The target is a 5' nucleotidase, NT5C type, from Aneurinibacillus.

Target sequence: MNSKQIILVDIDNSISATNEKLKEVVPGFTTERYPFPFPPHFFEESSIFDDVKPVKGAMEKLKEWHDKGHFIYYVTARDSSSFHRTVRWLKKHGFPSSLVICSKNKQRVASIIGATIAVDDAPNEIEQLKSVVARVLVPAHDYNKQYENRFFNWSDVAI

Starting minibinder sequence: QEEKIALLGTDYYFIARGGTIYLYDGDDDVRRSSNLTPEEVVSYFSGYLSPEELKALYGLLEYFEEELEEEEQ

Modelled complex:
């Protein structure tokens, strides 16, 4: 049996299908322009974080890891005014109970919690997280093609 | 900028602001306590979290309470 992992889990485009929701409701949204330039307060004044669907298989895989005794920590860099809706969203979609942390400094959070694995799609976060965790699991998107061993389906992810 | 921690599975969350920790009831955003120490928060939730999770929570609250972790550059 492998040792228990401490897993930092990003939300947007890792376990929530945020880009898919943006494609539906924002004219001209494209992942070809990364990061996409949103007006100030765009997310806070929208229902996007309330209405976004979970990424297929994400909740089930995280529940599997949690049931096996791994530790899950949700860490979001969303603006803190979106924190309450973020926690409500996680509850609504049945994600396993744990700490939810709103912070712009995921690297420091990862160091403090002793994270061994991180899940994140954003290149700037991936580069910072690589310095403190043994593995970064990258959900595949158009803007992170430089990373090898990205995953396309949560059902295929193994730790 | 405020750092926040919630315990998913309860209605409670913590805000660190200016070196101070506040406990809120998330259902109605009512502040239940102020000027909490990391030890007091851990004590509140000792029945809800494993020893590993309590250690993580303690470390995060210490970090948030101190307001300044050096920006490493």
């Amino acid at each position: 049996m492998n040792s228990k992992q401490i897993i930092l889990v990003d939300i947007d485009n890792s376990i929530s299908a945020t880009n898919e929701k943006l494609k539906e409701v924002v004219p001209g949204f494209t992942t070809e322009r990364y990061p996409f330039p949103f007006p100030p307060h765009f997310f806070e004044e929208s229902s996007i974080f309330d209405d976004v669907k979970p990424v297929k298989g994400a909740m089930e895989k995280l529940k599997e890891w949690h049931d096996k005794g791994h530790f899950i920590y949700y860490v979001t860099a969303r603006d803190s005014s979106s924190f309450h809706r973020t926690v409500r969203w996680l509850k609504k979609h049945g994600f396993p109970s744990s700490l939810v942390i709103c912070s712009k400094n995921k690297q420091r959070v990862a160091s403090i919690i002793g994270a061994t694995i991180a899940v994140d799609d954003a290149p700037n976060e991936i580069e910072q997280l690589k310095s403190v965790v043994a593995r970064v699991l990258v959900p595949a998107h158009d803007y992170n093609k430089q990373y090898e061993n990205r995953f396309f389906n949560w059902s295929d992810v193994a730790i | 900028q405020e750092e926040k921690i919630a315990l998913l599975g309860t209605d409670y969350y913590f805000i660190a602001r200016g070196g101070t920790i506040y406990l809120y009831d998330g259902d109605d955003d009512v502040r239940r306590s102020s000027n909490l120490t990391p030890e007091e928060v851990v004590s509140y939730f000792s029945g809800y979290l494993s020893p590993e999770e309590l250690k993580a929570l303690y470390g995060l609250l210490e970090y948030f309470e101190e307001e300044l972790e050096e920006e490493e550059q």

All structures and shifts in binding described here are computed, not measured.

Q: Round 1 makes Leu60Phe and Tyr63Trp in the binder's second helix. Leu60 rests against target Ile101, Val109, Ile112 and Ile113, and Tyr63 against target Arg108 and Ile112. Do the changes hurt binding?

A: Yes, predicted binding suffers, so the starting design remains the incumbent. Both replacements keep those partners, and Trp63 adds target Val109. The larger rings may fit this mostly aliphatic surface less well.

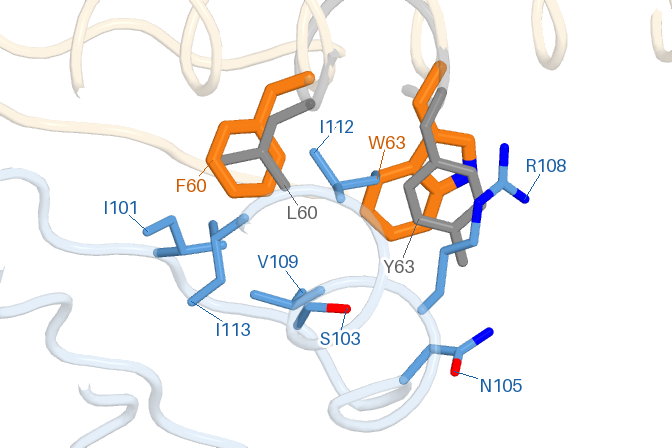
Leu60Phe and Tyr63Trp (old side chains gray, new orange) beside target Ile101, Arg108, Val109 and Ile112 (blue). Only one of the repeated predictions is pictured each time, with dashes for its possible hydrogen bonds; a bond that most other predictions lack is treated as absent in the text.

Q: Round 2 tries Glu3Phe and Leu49Arg. On the binder's first strand, Glu3 touches target Ser103, while loop residue Leu49 grazes target Leu99. Is binding better or worse?

A: Worse, by prediction. Phe3 only brushes target Cys102, and Arg49 target Ser97 and Ser98, so neither seems to find a useful partner.

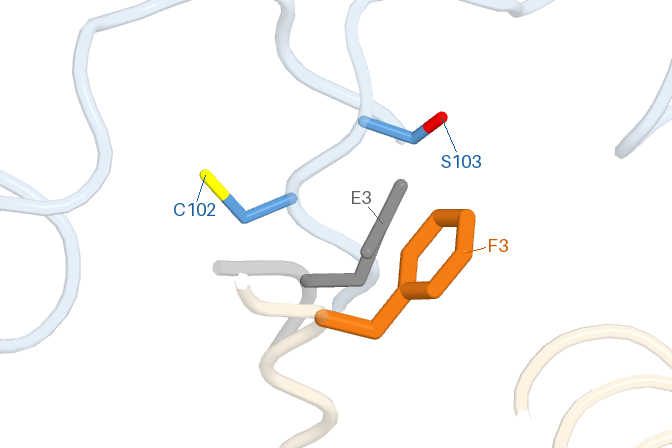
Glu3Phe beside target Cys102 and Ser103.

Q: Round 3 makes Tyr13Phe and Ala16Val on the second strand. Tyr13 touches target Phe83; Ala16 has no lasting target contact. How does affinity change?

A: Predicted affinity rises, and both changes enter the incumbent. Phe13, lacking the hydroxyl, leans on target His84, while Val16 stays off the interface. Valine's preference for strands could help, but neither change is tested alone.

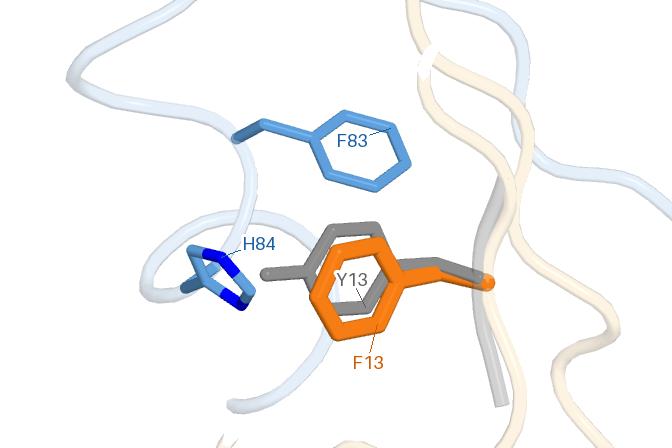
Tyr13Phe beside target Phe83 and His84.

Q: Round 4 tries Ala56Ile and Leu60Trp in the second helix. Ala56 meets target Tyr73 and Ile113, and Leu60 the adjoining aliphatic patch. Does the complex strengthen or weaken?

A: It is predicted to weaken greatly. No reliable bound arrangement emerges, so there are no new contacts to read. The added bulk may hold the helix off the target.

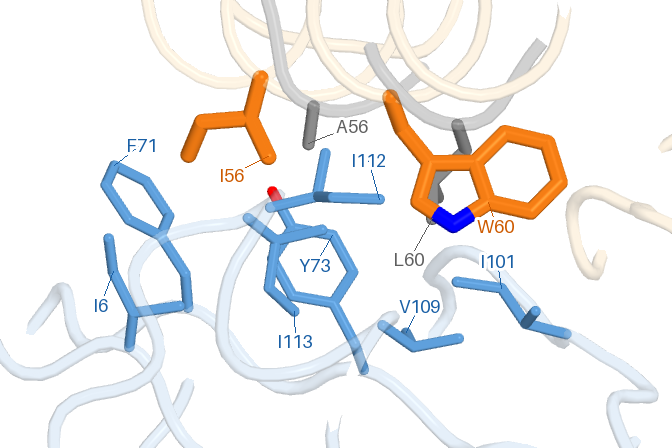
Ala56Ile and Leu60Trp with target Tyr73, Ile101 and Ile113.

Q: Round 5 makes Lys4Ala and Leu7Val on the first strand. Lys4 touches target Ser80 and Phe83 and hydrogen-bonds to Ser80's backbone; Leu7 skims target Ser98 and Leu99. Would this disrupt binding?

A: No, modelled binding looks undisturbed, and the incumbent stays. Ala4 loses target Ser80 but keeps Phe83 and a backbone hydrogen bond with target Cys102, suggesting that the lysine side chain is dispensable.

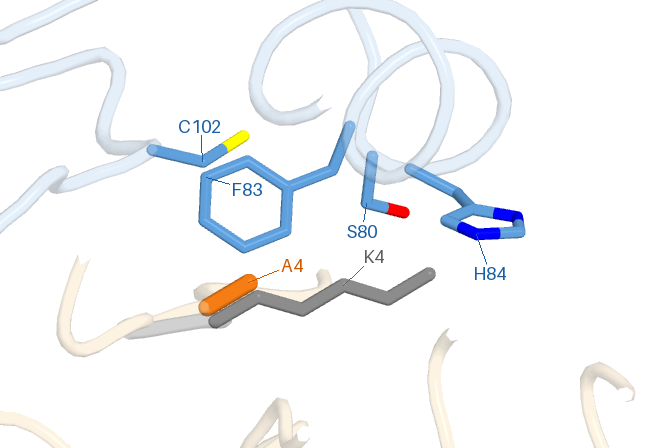
Lys4Ala beside target Ser80, Phe83 and Cys102.

Q: Round 6 tries Phe13Tyr and Ser50Thr. Phe13 touches target His84, and loop residue Ser50 grazes target Phe71. Which binds more strongly, variant or incumbent?

A: Neither; they are predicted to be about equivalent, and the incumbent stays. Tyr13 reaches target Phe83 and His84, while Thr50 remains peripheral. Either ring seems acceptable at position 13.

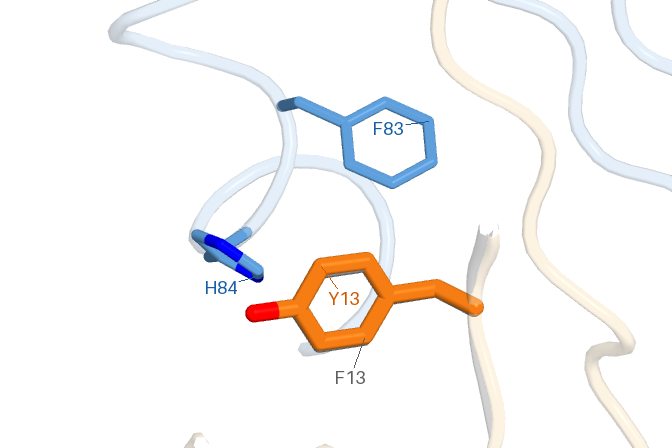
Phe13Tyr beside target Phe83 and His84.

Q: Round 7 makes Leu7Asn and Tyr63Asn. Leu7 skims target Ser98 and Leu99; Tyr63 lies against target Arg108 and Ile112 and, in this incumbent, hydrogen-bonds to target Asn105. Does this hurt binding?

A: Yes, severely in the prediction, which cannot place the binder with confidence. Small, polar asparagine plausibly replaces neither the ring's broad surface nor leucine's support of the strand.

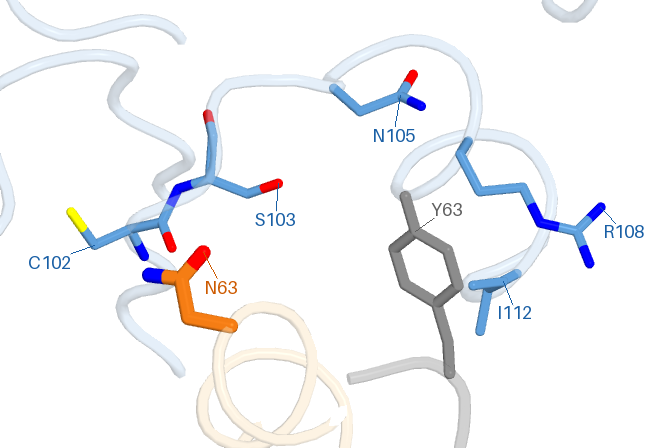
Tyr63Asn, laid onto the earlier design's pose, near target Asn105, Arg108 and Ile112.

Q: Round 8 tries Leu57Met and Tyr63Trp. Helix residue Leu57 brushes target Leu99, and Tyr63 engages target Asn105, Arg108 and Ile112. Is binding better or worse?

A: Worse, as computed. Met57 meets target Leu99 more fully, and Trp63 adds target Val109 but loses the Asn105 hydrogen bond. Tryptophan features in two setbacks, hinting that it fits poorly despite its reach.

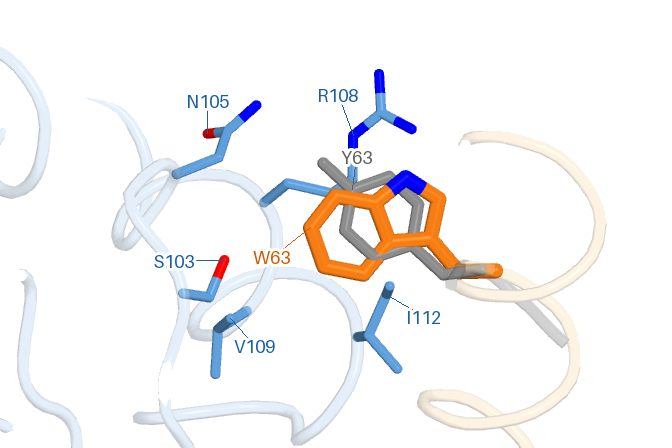
Tyr63Trp beside target Asn105, Arg108, Val109 and Ile112.

Q: Round 9 makes Leu49Tyr and Tyr63Phe. Leu49 now rests on target Leu99, and Tyr63 hydrogen-bonds to target Asn105. How does affinity change?

A: It is expected to fall. Tyr49 makes no lasting target contact, and Phe63 keeps target Arg108 and Ile112 but has no hydroxyl for Asn105. Either loss could be responsible.

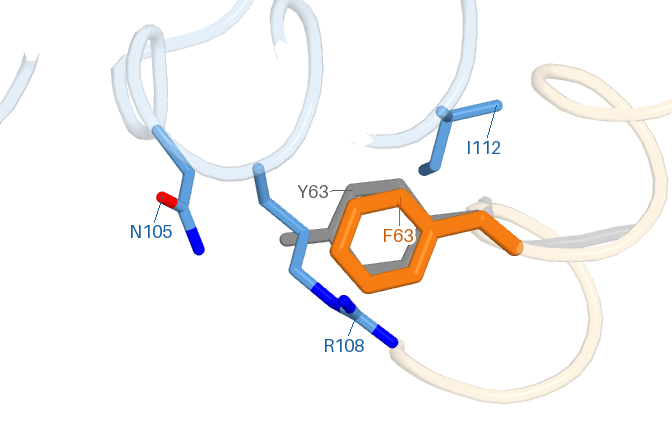
Tyr63Phe beside target Asn105, Arg108 and Ile112.

Q: Round 10 tries Ala6Gly and Asp29Leu. First-strand Ala6 touches target Phe83 and Val87 and pairs backbones with target Val100; fourth-strand Asp29 grazes target His84. Does the complex strengthen or weaken?

A: It strengthens in the prediction, and both changes join the incumbent. Gly6 keeps only the backbone bond, and Leu29 has no lasting target contact. Binder Leu8 trades target Tyr74 and Val100 for Val87 and Phe95. Removing the methyl may let Leu8 resettle, though Leu29 could also contribute.

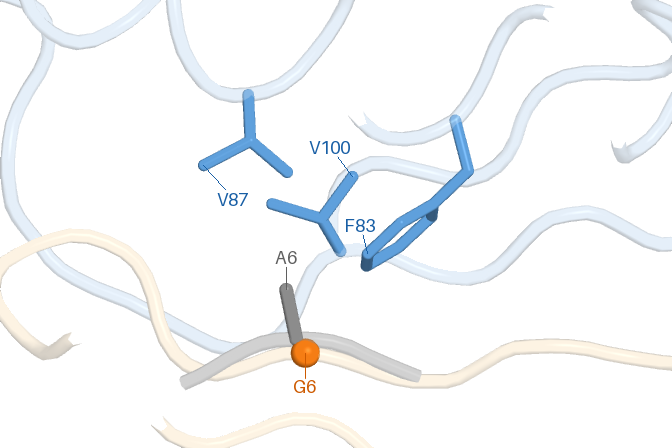
Ala6Gly beside target Phe83, Val87 and Val100.

Q: Round 11 makes Leu8Ala and Ala56Val. Loop residue Leu8 nestles among target Val87, Leu90, Lys91, Phe95 and Ser97; Ala56 meets target Tyr73 and Ile113. Would this disrupt binding?

A: Yes, predicted binding is badly disrupted. Ala8 retains only a backbone bond with target Ser98, while Val56 adds target Leu99. An emptied hydrophobic pocket is a likely cause, possibly with crowding at position 56.

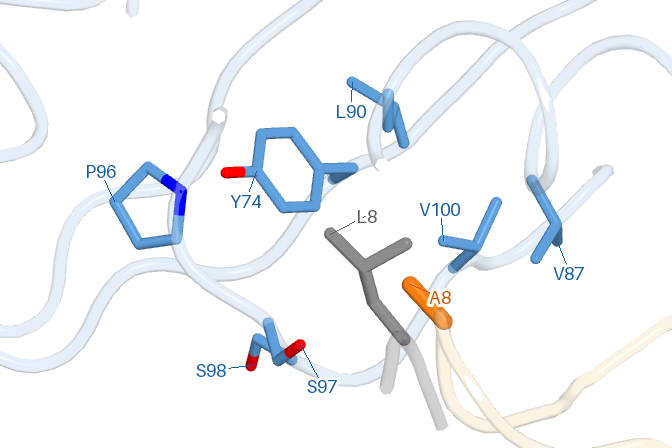
Leu8Ala beside target Val87, Leu90, Ser97 and Ser98.

Q: Round 12 tries Leu7Pro and Phe13Tyr. Leu7 now lies against target Ser98 and Leu99, and Phe13 against target Phe83 and His84. Which binds more strongly, variant or incumbent?

A: The incumbent, by a wide predicted margin. Pro7 keeps only target Leu99, while Tyr13 keeps both partners. Tyrosine is tolerated in round 6, so suspicion falls on proline, which can distort a strand.

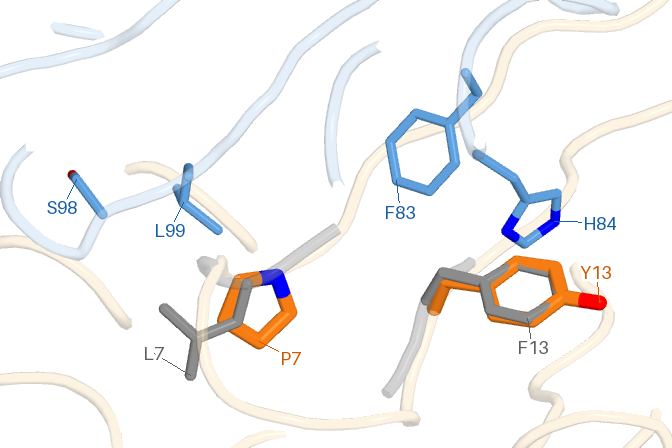
Leu7Pro and Phe13Tyr with target Phe83, His84, Ser98 and Leu99.

Q: Round 13 pairs Phe13Tyr with Gly26Leu. Phe13 touches target Phe83 and His84; Gly26 sits in a loop without lasting target contact. Does this hurt binding?

A: Yes, computed binding drops sharply. Tyr13 gains a hydrogen bond to target His84, and Leu26 reaches target His84 and Val87. These gains do not explain the result; perhaps the loop needs glycine's flexibility.

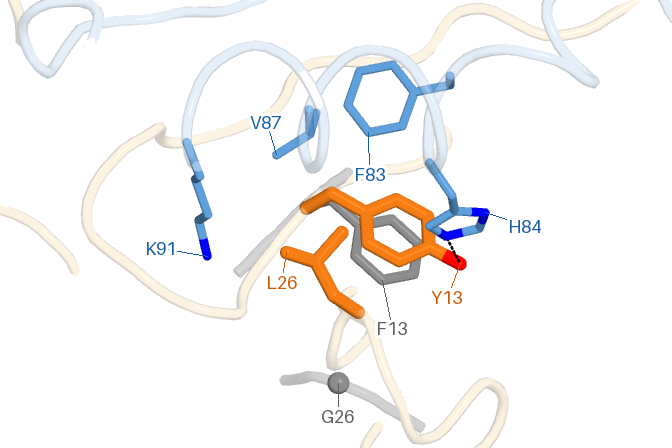
Phe13Tyr and Gly26Leu with target Phe83, His84 and Val87.

Q: Round 14 makes Lys4Ala and Leu8Gln. Lys4 touches target Ser80 and Phe83, and Leu8 fills the pocket around target Leu90. Is binding better or worse?

A: Far worse, by prediction. Ala4 loses the hydrogen bond to target Ser80; Gln8 keeps most pocket contacts and hydrogen-bonds to target Phe95's backbone. Since Lys4Ala is tolerated in round 5, burying a polar amide is the likelier cost.

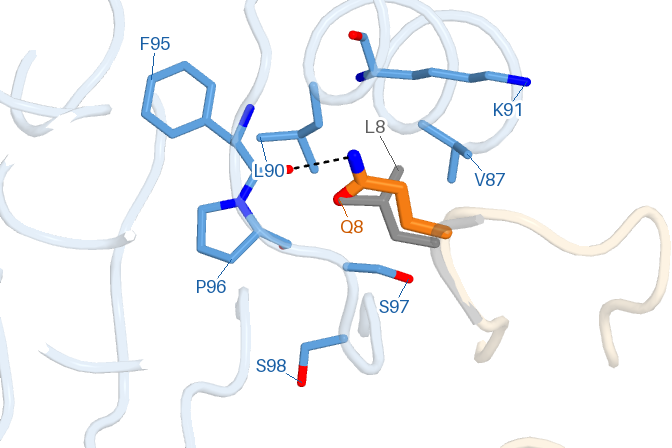
Leu8Gln beside target Val87, Leu90, Lys91 and Phe95.

Q: Round 15 tries Ala56Gln and Gly59Phe in the second helix. Ala56 meets target Tyr73 and Ile113, and Gly59 skims target Ile112. How does affinity change?

A: It is expected to fall steeply. Gln56 adds hydrogen bonds to both partners, and Phe59 still only skims Ile112. The contacts offer little explanation, but position 56 may lack room for anything larger than alanine.

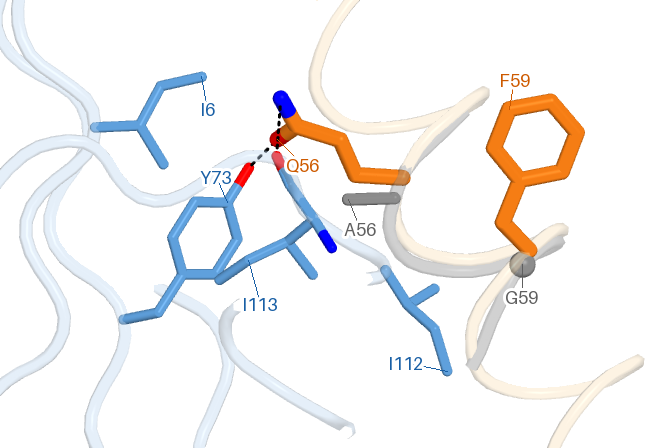
Ala56Gln and Gly59Phe with target Tyr73, Ile112 and Ile113.

Q: Round 16 makes Glu53Gly and Phe64Tyr in the same helix. Glu53 touches target Phe71, and Phe64 target Ile101 and Ser103. Does the complex strengthen or weaken?

A: The modelled complex weakens greatly. Gly53 merely brushes target Leu99, and Tyr64 loses its hold on the target. Glycine may loosen the helix, and the added hydroxyl may be hard to accommodate.

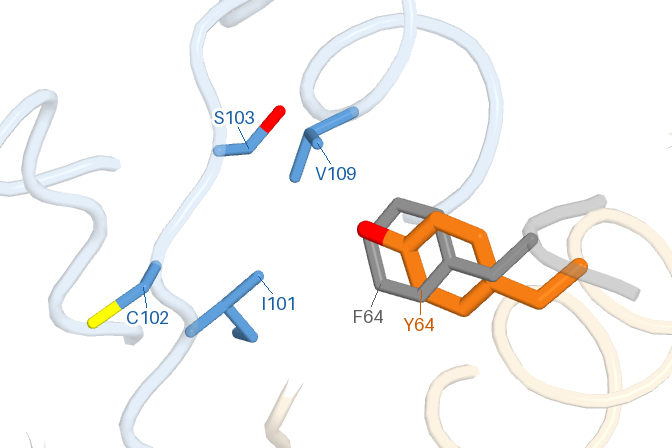
Phe64Tyr beside target Ile101, Ser103 and Val109.

Q: Round 17 tries Glu3Trp and Ile5Leu on the first strand. Glu3 now grazes target Cys102 and Ser103, and Ile5 rests on target Ile101. Would this disrupt binding?

A: Yes, predicted binding declines. Both positions keep their contacts, but binder Lys4 loses its bond to target Ser80, and binder Leu8 loses target Phe95. The strand may sit differently without beta-branched isoleucine.

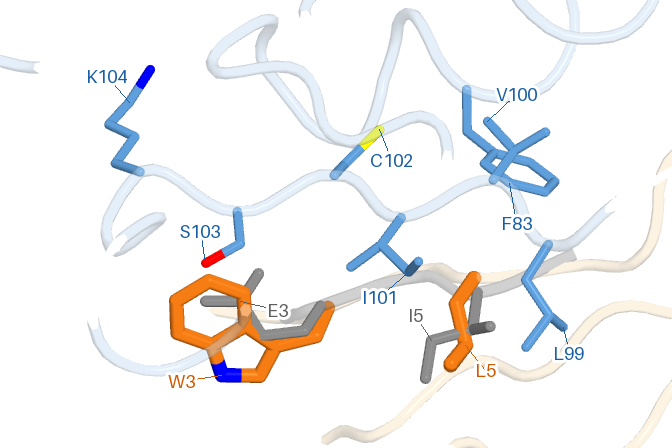
Glu3Trp and Ile5Leu with target Ile101, Cys102 and Ser103.

Q: Round 18 makes Ile5Phe and Leu8Ile. Ile5 touches target Ile101, and Leu8's partners include target Val87, Leu90 and Phe95. Which binds more strongly, variant or incumbent?

A: The incumbent is predicted to bind far more strongly. Phe5 still meets Ile101, while Ile8 swaps target Val87 and Phe95 for Tyr74 and Val100. The pocket may prefer leucine's shape, though Phe5 could share the blame.

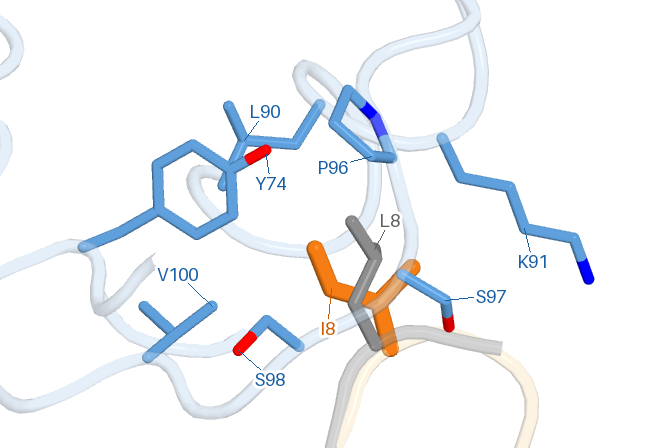
Leu8Ile beside target Tyr74, Leu90 and Val100.

The best design overall comes from round 10. It carries Ala6Gly, Tyr13Phe, Ala16Val and Asp29Leu, has a confidently modelled interface, and is predicted to bind far better than the start.

Final sequence: QEEKIGLLGTDYFFIVRGGTIYLYDGDDLVRRSSNLTPEEVVSYFSGYLSPEELKALYGLLEYFEEELEEEEQ

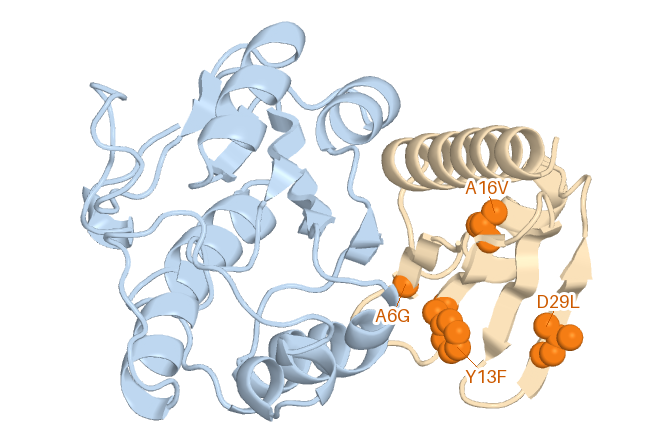
The final complex, with the target pale blue, the binder pale orange and side chains that differ from the start as orange spheres.

The predictions favor a binder whose backbone at positions 4, 6 and 8 pairs with target Cys102, Val100 and Ser98. Along that stretch they favor isoleucine at 5, glycine at 6 and leucine at 8, filling the pocket by target Val87, Leu90 and Phe95. An aromatic ring at 13 covers target Phe83 and His84. On the helix, they favor small Ala56 against target Tyr73, Leu60 and Phe64 on the aliphatic surface around target Ile101, and Tyr63 hydrogen-bonding to target Asn105.

They disfavor extra bulk at binder positions 56 and 60, replacing Leu8 or Tyr63, proline in the pairing strand, and losing loop Gly26. Because the changes come in pairs, each preference is an inference, but added contacts or hydrogen bonds alone are a poor guide to predicted binding.